Target, proline dipeptidase from Mycoplasma: MYEIGRINYMFIHEIKKSKFIAHSFEVHSKIEVEEKLNEIRRQYSDASHICYAYLVNNGSEMAGMSDDGEPSGTAGKPIFNIIRLKKKENILVVVVRYFGGKRLGAGGLIRAYVNASKEVI

Starting design, a 63-residue minibinder: MNKFKFELSEEELHSLLTDEQIESIRALVKDGSDDAMDEALEIPWNAGIDTYMLLVIIFYLMQ

The site centers on two helical stretches of the target. One carries Pro78, Ile82 and Leu85, and the other Ala106, Gly107, Ile110 and Arg111, while loops contribute Lys16, Gly73, Thr74 and Lys87. The binder meets this surface with its third and fourth helices and its N-terminal loop.

All structures here are modeled, so read every effect on binding as a prediction rather than a measurement. Each step makes replacements in the current lead, the best binder design up to that point.

## Step 1: Trp45 and Tyr52

Problem: Rate p.Trp45Gln with p.Tyr52Leu: helpful, harmful or neutral?

Solution: Very harmful to predicted binding. In the current lead, Trp45 rests against target Gly73, Thr74, Ala106 and Ile110, and Tyr52 against target Asn81, Arg84 and Leu85. The variant cannot be placed reliably on the target. Losing two broad aromatic surfaces is a plausible cause, though this step cannot separate their effects.

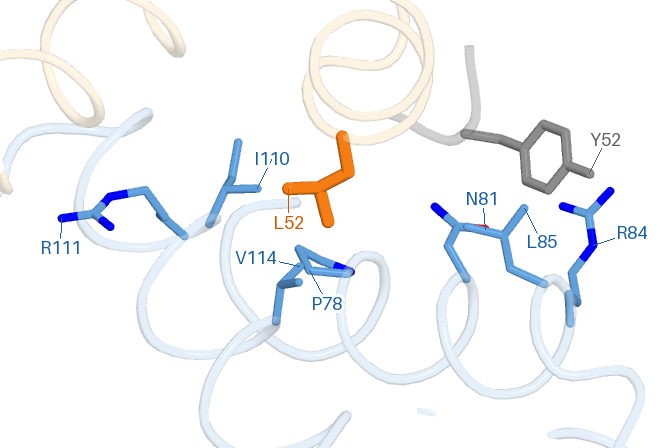
Binder p.Tyr52Leu overlaid on the earlier pose, with the old side chain gray, the new one orange, and target residues including Asn81, Arg84 and Leu85 blue. The close-ups each come from a single predicted structure, whose polar contacts are dashed; the description keeps to bonds found in a majority of the models.

## Step 2: Glu42

Problem: Predict the direction in which p.Glu42Lys shifts affinity.

Solution: Downward; predicted affinity drops sharply. Binder Glu42 hydrogen-bonds to the backbone of target Ala106 and Gly107, near the start of a helix, where exposed amide groups typically welcome a negative charge. Lysine is positive and cannot accept those bonds, which may explain why no dependable complex emerges.

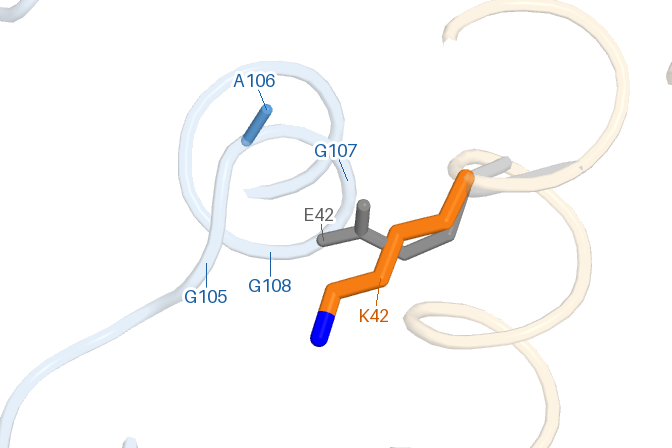
Binder p.Glu42Lys overlaid on the earlier pose, beside target Ala106 and Gly107.

## Step 3: Met1 and Glu42

Problem: Does p.Met1Leu with p.Glu42Ile help or hurt?

Solution: It hurts badly in the model, leaving the binder's position uncertain. Binder Met1 has no consistent target partner, whereas isoleucine cannot reproduce the hydrogen bonds from Glu42 to the target backbone. Position 42 is thus the likelier cause, although the replacements come together.

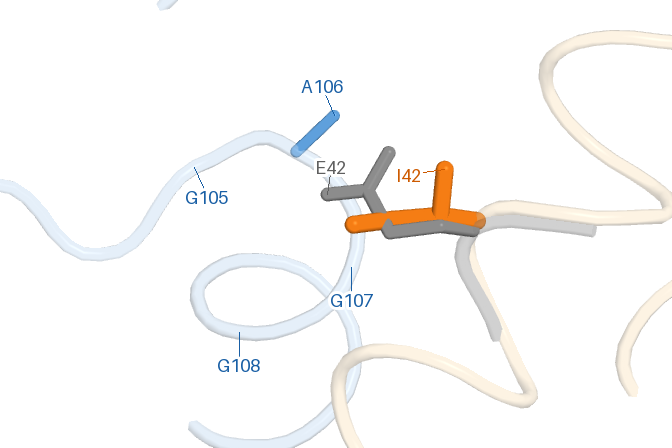
Binder p.Glu42Ile beside target Ala106, Gly107 and Gly108.

## Step 4: Met1 and Asp34

Problem: Does p.Met1Trp with p.Asp34Met reduce affinity?

Solution: Yes, computed affinity decreases. Binder Asp34 touches target Ile15 and holds target Arg111 through a salt bridge and a backbone hydrogen bond. The variant has no reliable bound arrangement. Uncharged methionine would forfeit the bridge, but the bulky terminal tryptophan may also contribute.

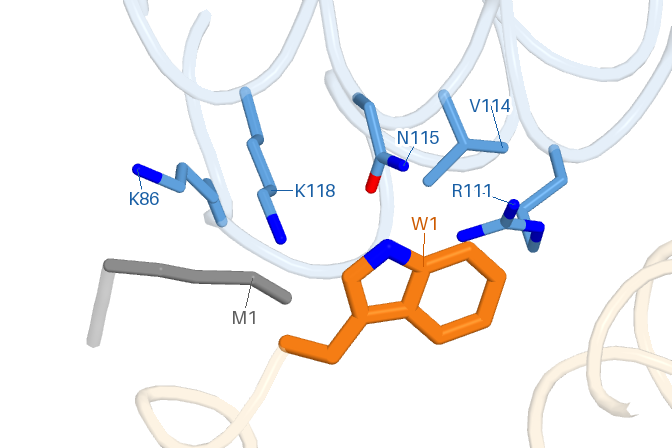
Binder p.Met1Trp overlaid on the earlier pose, with target Lys86, Val114 and Lys118.

## Step 5: Phe6

Problem: Is the p.Phe6Asp variant worth pursuing for binding?

Solution: No, it is predicted to bind worse. Phe6, in the binder's loop, lies against target Leu85, and with aspartate the docking becomes doubtful. A small charged group is probably a poor substitute for a ring beside that hydrophobic side chain.

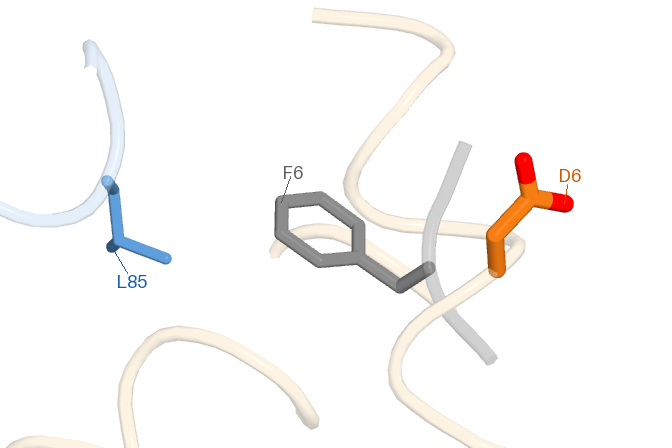
Binder p.Phe6Asp next to target Leu85.

## Step 6: Glu42

Problem: Rate p.Glu42Asp: helpful, harmful or neutral?

Solution: Helpful, by prediction. Binder Asp42 keeps the hydrogen bond to the backbone of target Gly107, while giving up the bond to Ala106 and the packing against both. The contacts alone do not explain the gain; perhaps the shorter acid sacrifices less freedom on binding. This variant becomes the current lead.

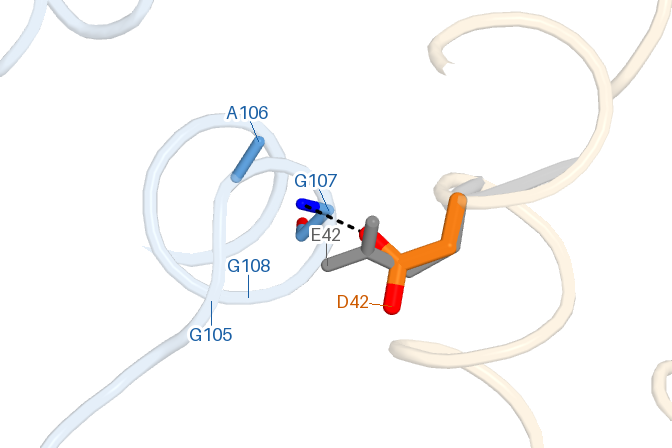
Binder p.Glu42Asp beside target Ala106 and Gly107.

## Step 7: Trp45

Problem: Which way does p.Trp45Leu shift affinity?

Solution: Steeply downward, the model suggests. Binder Trp45 spans from target loop residues Gly73 and Thr74 to helical Ala106 and Ile110, and the leucine variant finds no convincing fit. Hydrophobicity alone seems insufficient without the reach of the flat indole ring.

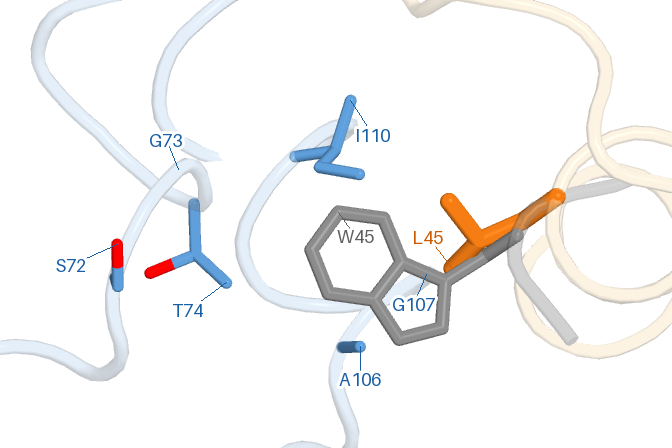
Binder p.Trp45Leu among target Gly73, Thr74, Ala106 and Ile110.

## Step 8: Asp38 and Trp45

Problem: Does p.Asp38Tyr with p.Trp45Asn help or hurt?

Solution: It greatly hurts predicted binding. Binder Asp38 forms salt bridges with target Lys16 and Arg111 and sits against Gly108. Tyrosine removes that charge, asparagine removes the neighboring indole, and the new contacts cannot be assigned. Since losing Trp45 alone is costly in step 7, the share due to position 38 is unknown.

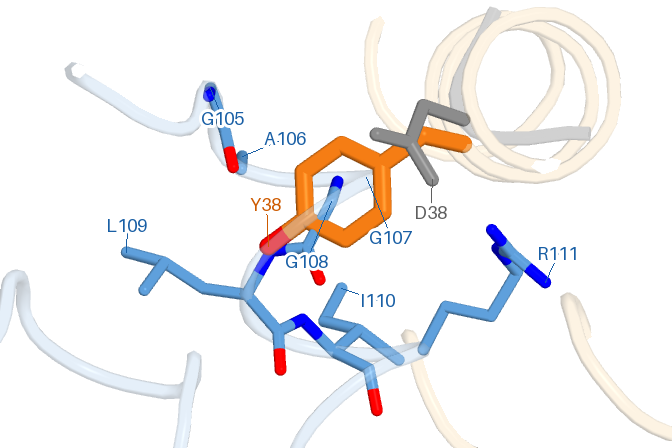
Binder p.Asp38Tyr overlaid on the earlier pose, near target Gly108 and Arg111.

## Step 9: Asp34 and Thr51

Problem: Does p.Asp34Glu with p.Thr51Glu reduce affinity?

Solution: Yes, expected affinity falls a long way, and no trustworthy pose remains. In the current lead, Asp34 pairs with target Arg111, and Thr51 touches target Pro78. A longer acid might misalign the salt bridge, or glutamate might crowd the proline; either or both could be responsible.

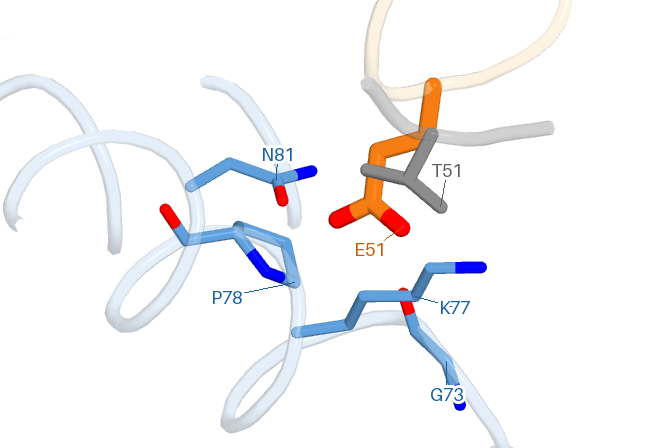
Binder p.Thr51Glu near target Lys77, Pro78 and Asn81.

## Step 10: Met1 and Lys5

Problem: Is the variant with p.Met1Asn and p.Lys5Asp worth pursuing?

Solution: Yes, it is predicted to bind far better. Neither original residue engages the target steadily, nor does Asn1. Binder Asp5, however, lies against target Lys87, forms a salt bridge with it, and makes a backbone-to-backbone hydrogen bond with target Leu85. Binder Phe4 also gains contact with target Ile82, and binder Leu55 and Phe59 with Leu85. The charge reversal plausibly anchors the loop, though it is not tested alone. Both replacements enter the current lead.

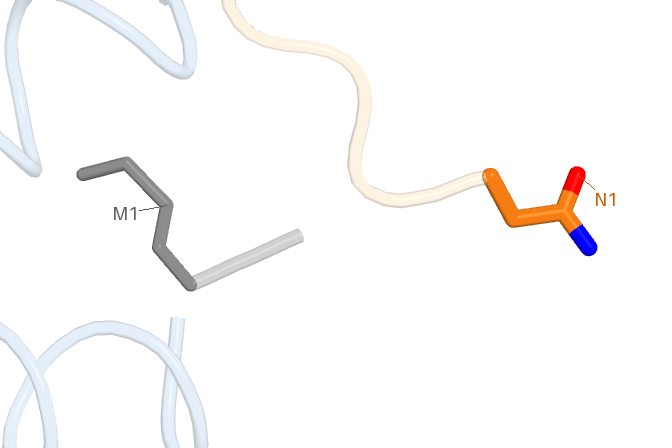
Binder p.Met1Asn, with the old binder overlaid on the new pose and no target residue near enough to draw.

## Step 11: Trp45

Problem: Rate p.Trp45Tyr: helpful, harmful or neutral?

Solution: Strongly harmful in the model. Binder Tyr45 still meets target Ala106 and Ile110, but loses tryptophan's contacts with Gly73 and Thr74. Even an aromatic substitute appears too small to cover both the helix and the loop.

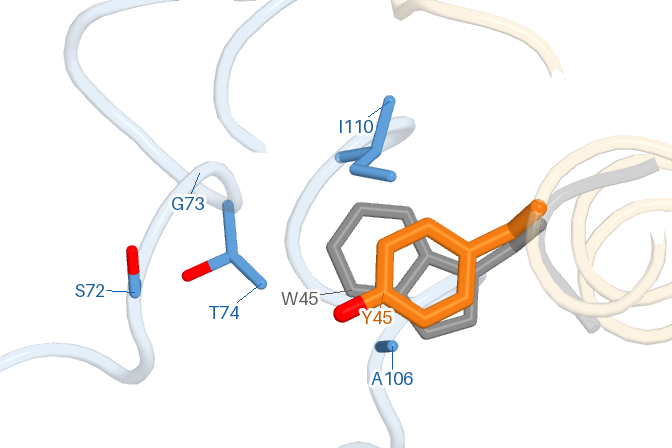
Binder p.Trp45Tyr with target Gly73, Thr74, Ala106 and Ile110.

## Step 12: Leu41

Problem: Predict how p.Leu41Ala shifts affinity.

Solution: Downward, by a large computed margin. Binder Leu41 touches target Gly107, Ile110 and Arg111, and alanine no longer reaches Ile110. Farther away, binder Phe4 loses target Leu85, and binder Asp5 loses its backbone bond to Leu85 and its packing with Lys87, although binder Phe59 gains target Val114. A gap at position 41 may unsettle the wider interface.

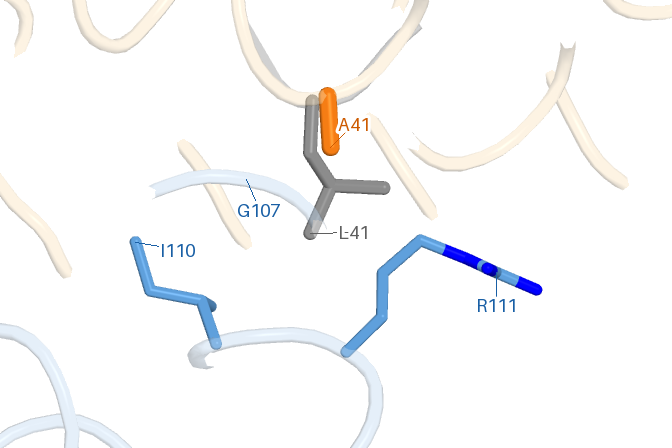
Binder p.Leu41Ala facing target Gly107, Ile110 and Arg111.

## Step 13: Asp42

Problem: Does p.Asp42Leu help or hurt?

Solution: It hurts predicted binding severely, and the binder's placement becomes unclear. Leucine resembles aspartate in shape but cannot accept the hydrogen bond from target Gly107. Together with the lysine and isoleucine variants, this suggests that the position needs an acceptor, probably an acidic one.

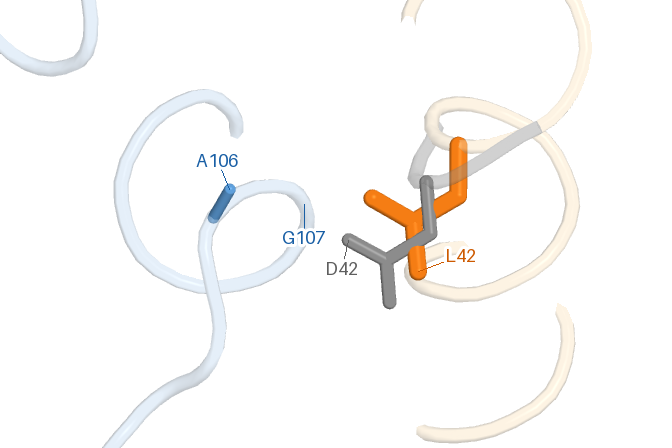
Binder p.Asp42Leu beside target Ala106 and Gly107.

## Step 14: Met37

Problem: Does p.Met37Trp reduce affinity?

Solution: Yes, modeled affinity decreases greatly. Binder Met37 lies along target Arg111, which also pairs with binder Asp34 and Asp38. A rigid indole may not fit where flexible methionine does, but without a credible structure for the variant, that remains an inference.

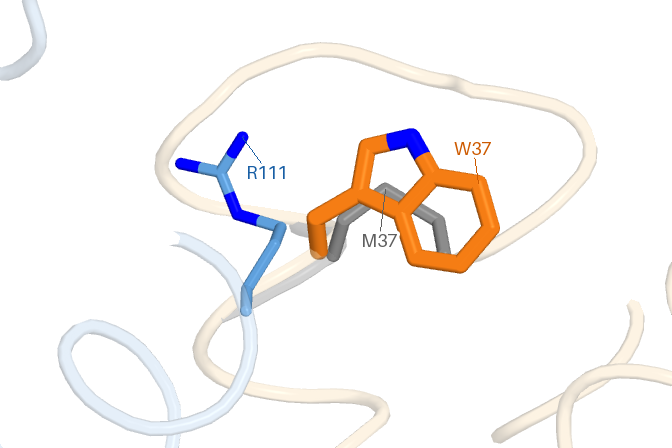
Binder p.Met37Trp next to target Arg111.

## Step 15: Phe4

Problem: Is the p.Phe4Trp variant worth pursuing?

Solution: Not for binding, which is predicted to stay about the same. Both rings contact target Ile82, Leu85, Lys86 and Lys118, and the variant adds a contact from binder Phe6 to Leu85. The patch seems to tolerate a larger ring without rewarding it, and the current lead keeps Phe4.

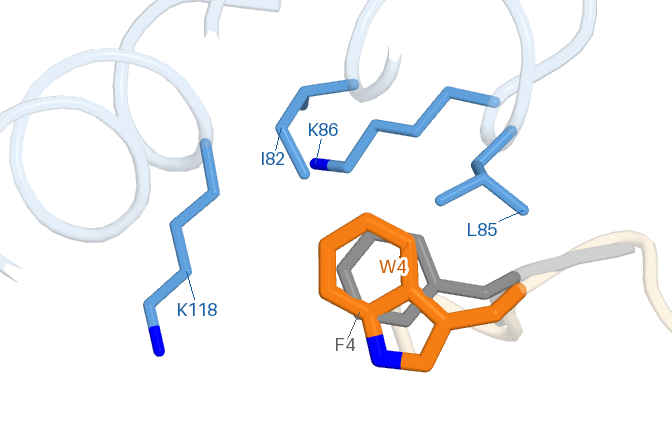
Binder p.Phe4Trp among target Ile82, Leu85, Lys86 and Lys118.

## Step 16: Leu41

Problem: Rate p.Leu41Tyr: helpful, harmful or neutral?

Solution: Very helpful to predicted binding. Binder Tyr41 keeps leucine's partners, target Gly107, Ile110 and Arg111, while binder Leu55 gains target Ile82. A broad ring may cover the surface left open by glycine more fully, consistent with the loss seen for alanine. The replacement joins the current lead.

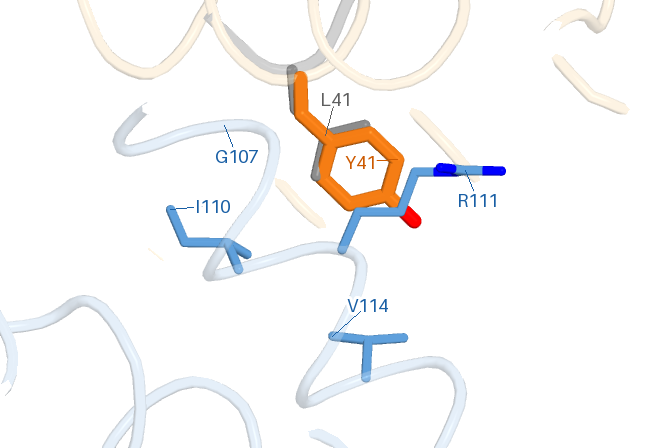
Binder p.Leu41Tyr facing target Gly107, Ile110, Arg111 and Val114.

## The resulting design

The best design overall carries p.Met1Asn, p.Lys5Asp, p.Leu41Tyr and p.Glu42Asp, and is predicted to bind far better than the start.

Final sequence: NNKFDFELSEEELHSLLTDEQIESIRALVKDGSDDAMDEAYDIPWNAGIDTYMLLVIIFYLMQ

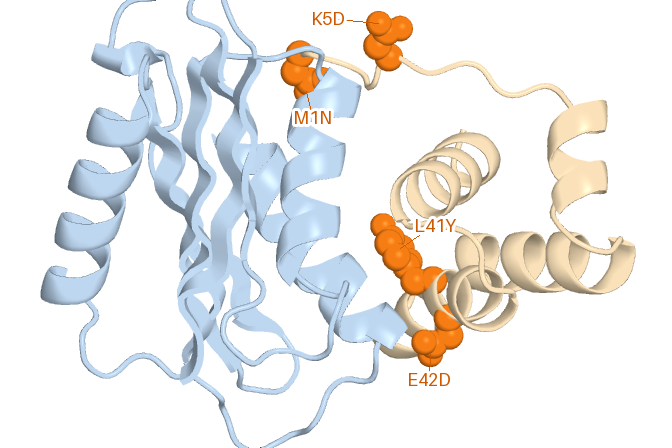
The final complex, with the target pale blue, the binder pale orange, and side chains that differ from the start as orange spheres.

## What this target wants

On the binder's third helix, the predictions favor tyrosine at 41 over target Gly107 and Ile110, aspartate at 42 to meet the Gly107 backbone, and tryptophan at 45 to span the target's loop and helix. Binder Asp34, Asp35 and Asp38 complement target Lys16 and Arg111, though none is tested alone.

In the binder's loop, the models favor an aromatic ring at 4, phenylalanine over aspartate at 6, and aspartate at 5 facing target Lys87, a choice tested only alongside Asn1. On the fourth helix, binder Tyr52, Leu55 and Phe59 cover the patch around target Leu85, with their individual importance unresolved.

The predictions argue against smaller side chains at binder position 45, alanine at 41, positive or hydrophobic residues at 42, and tryptophan at 37.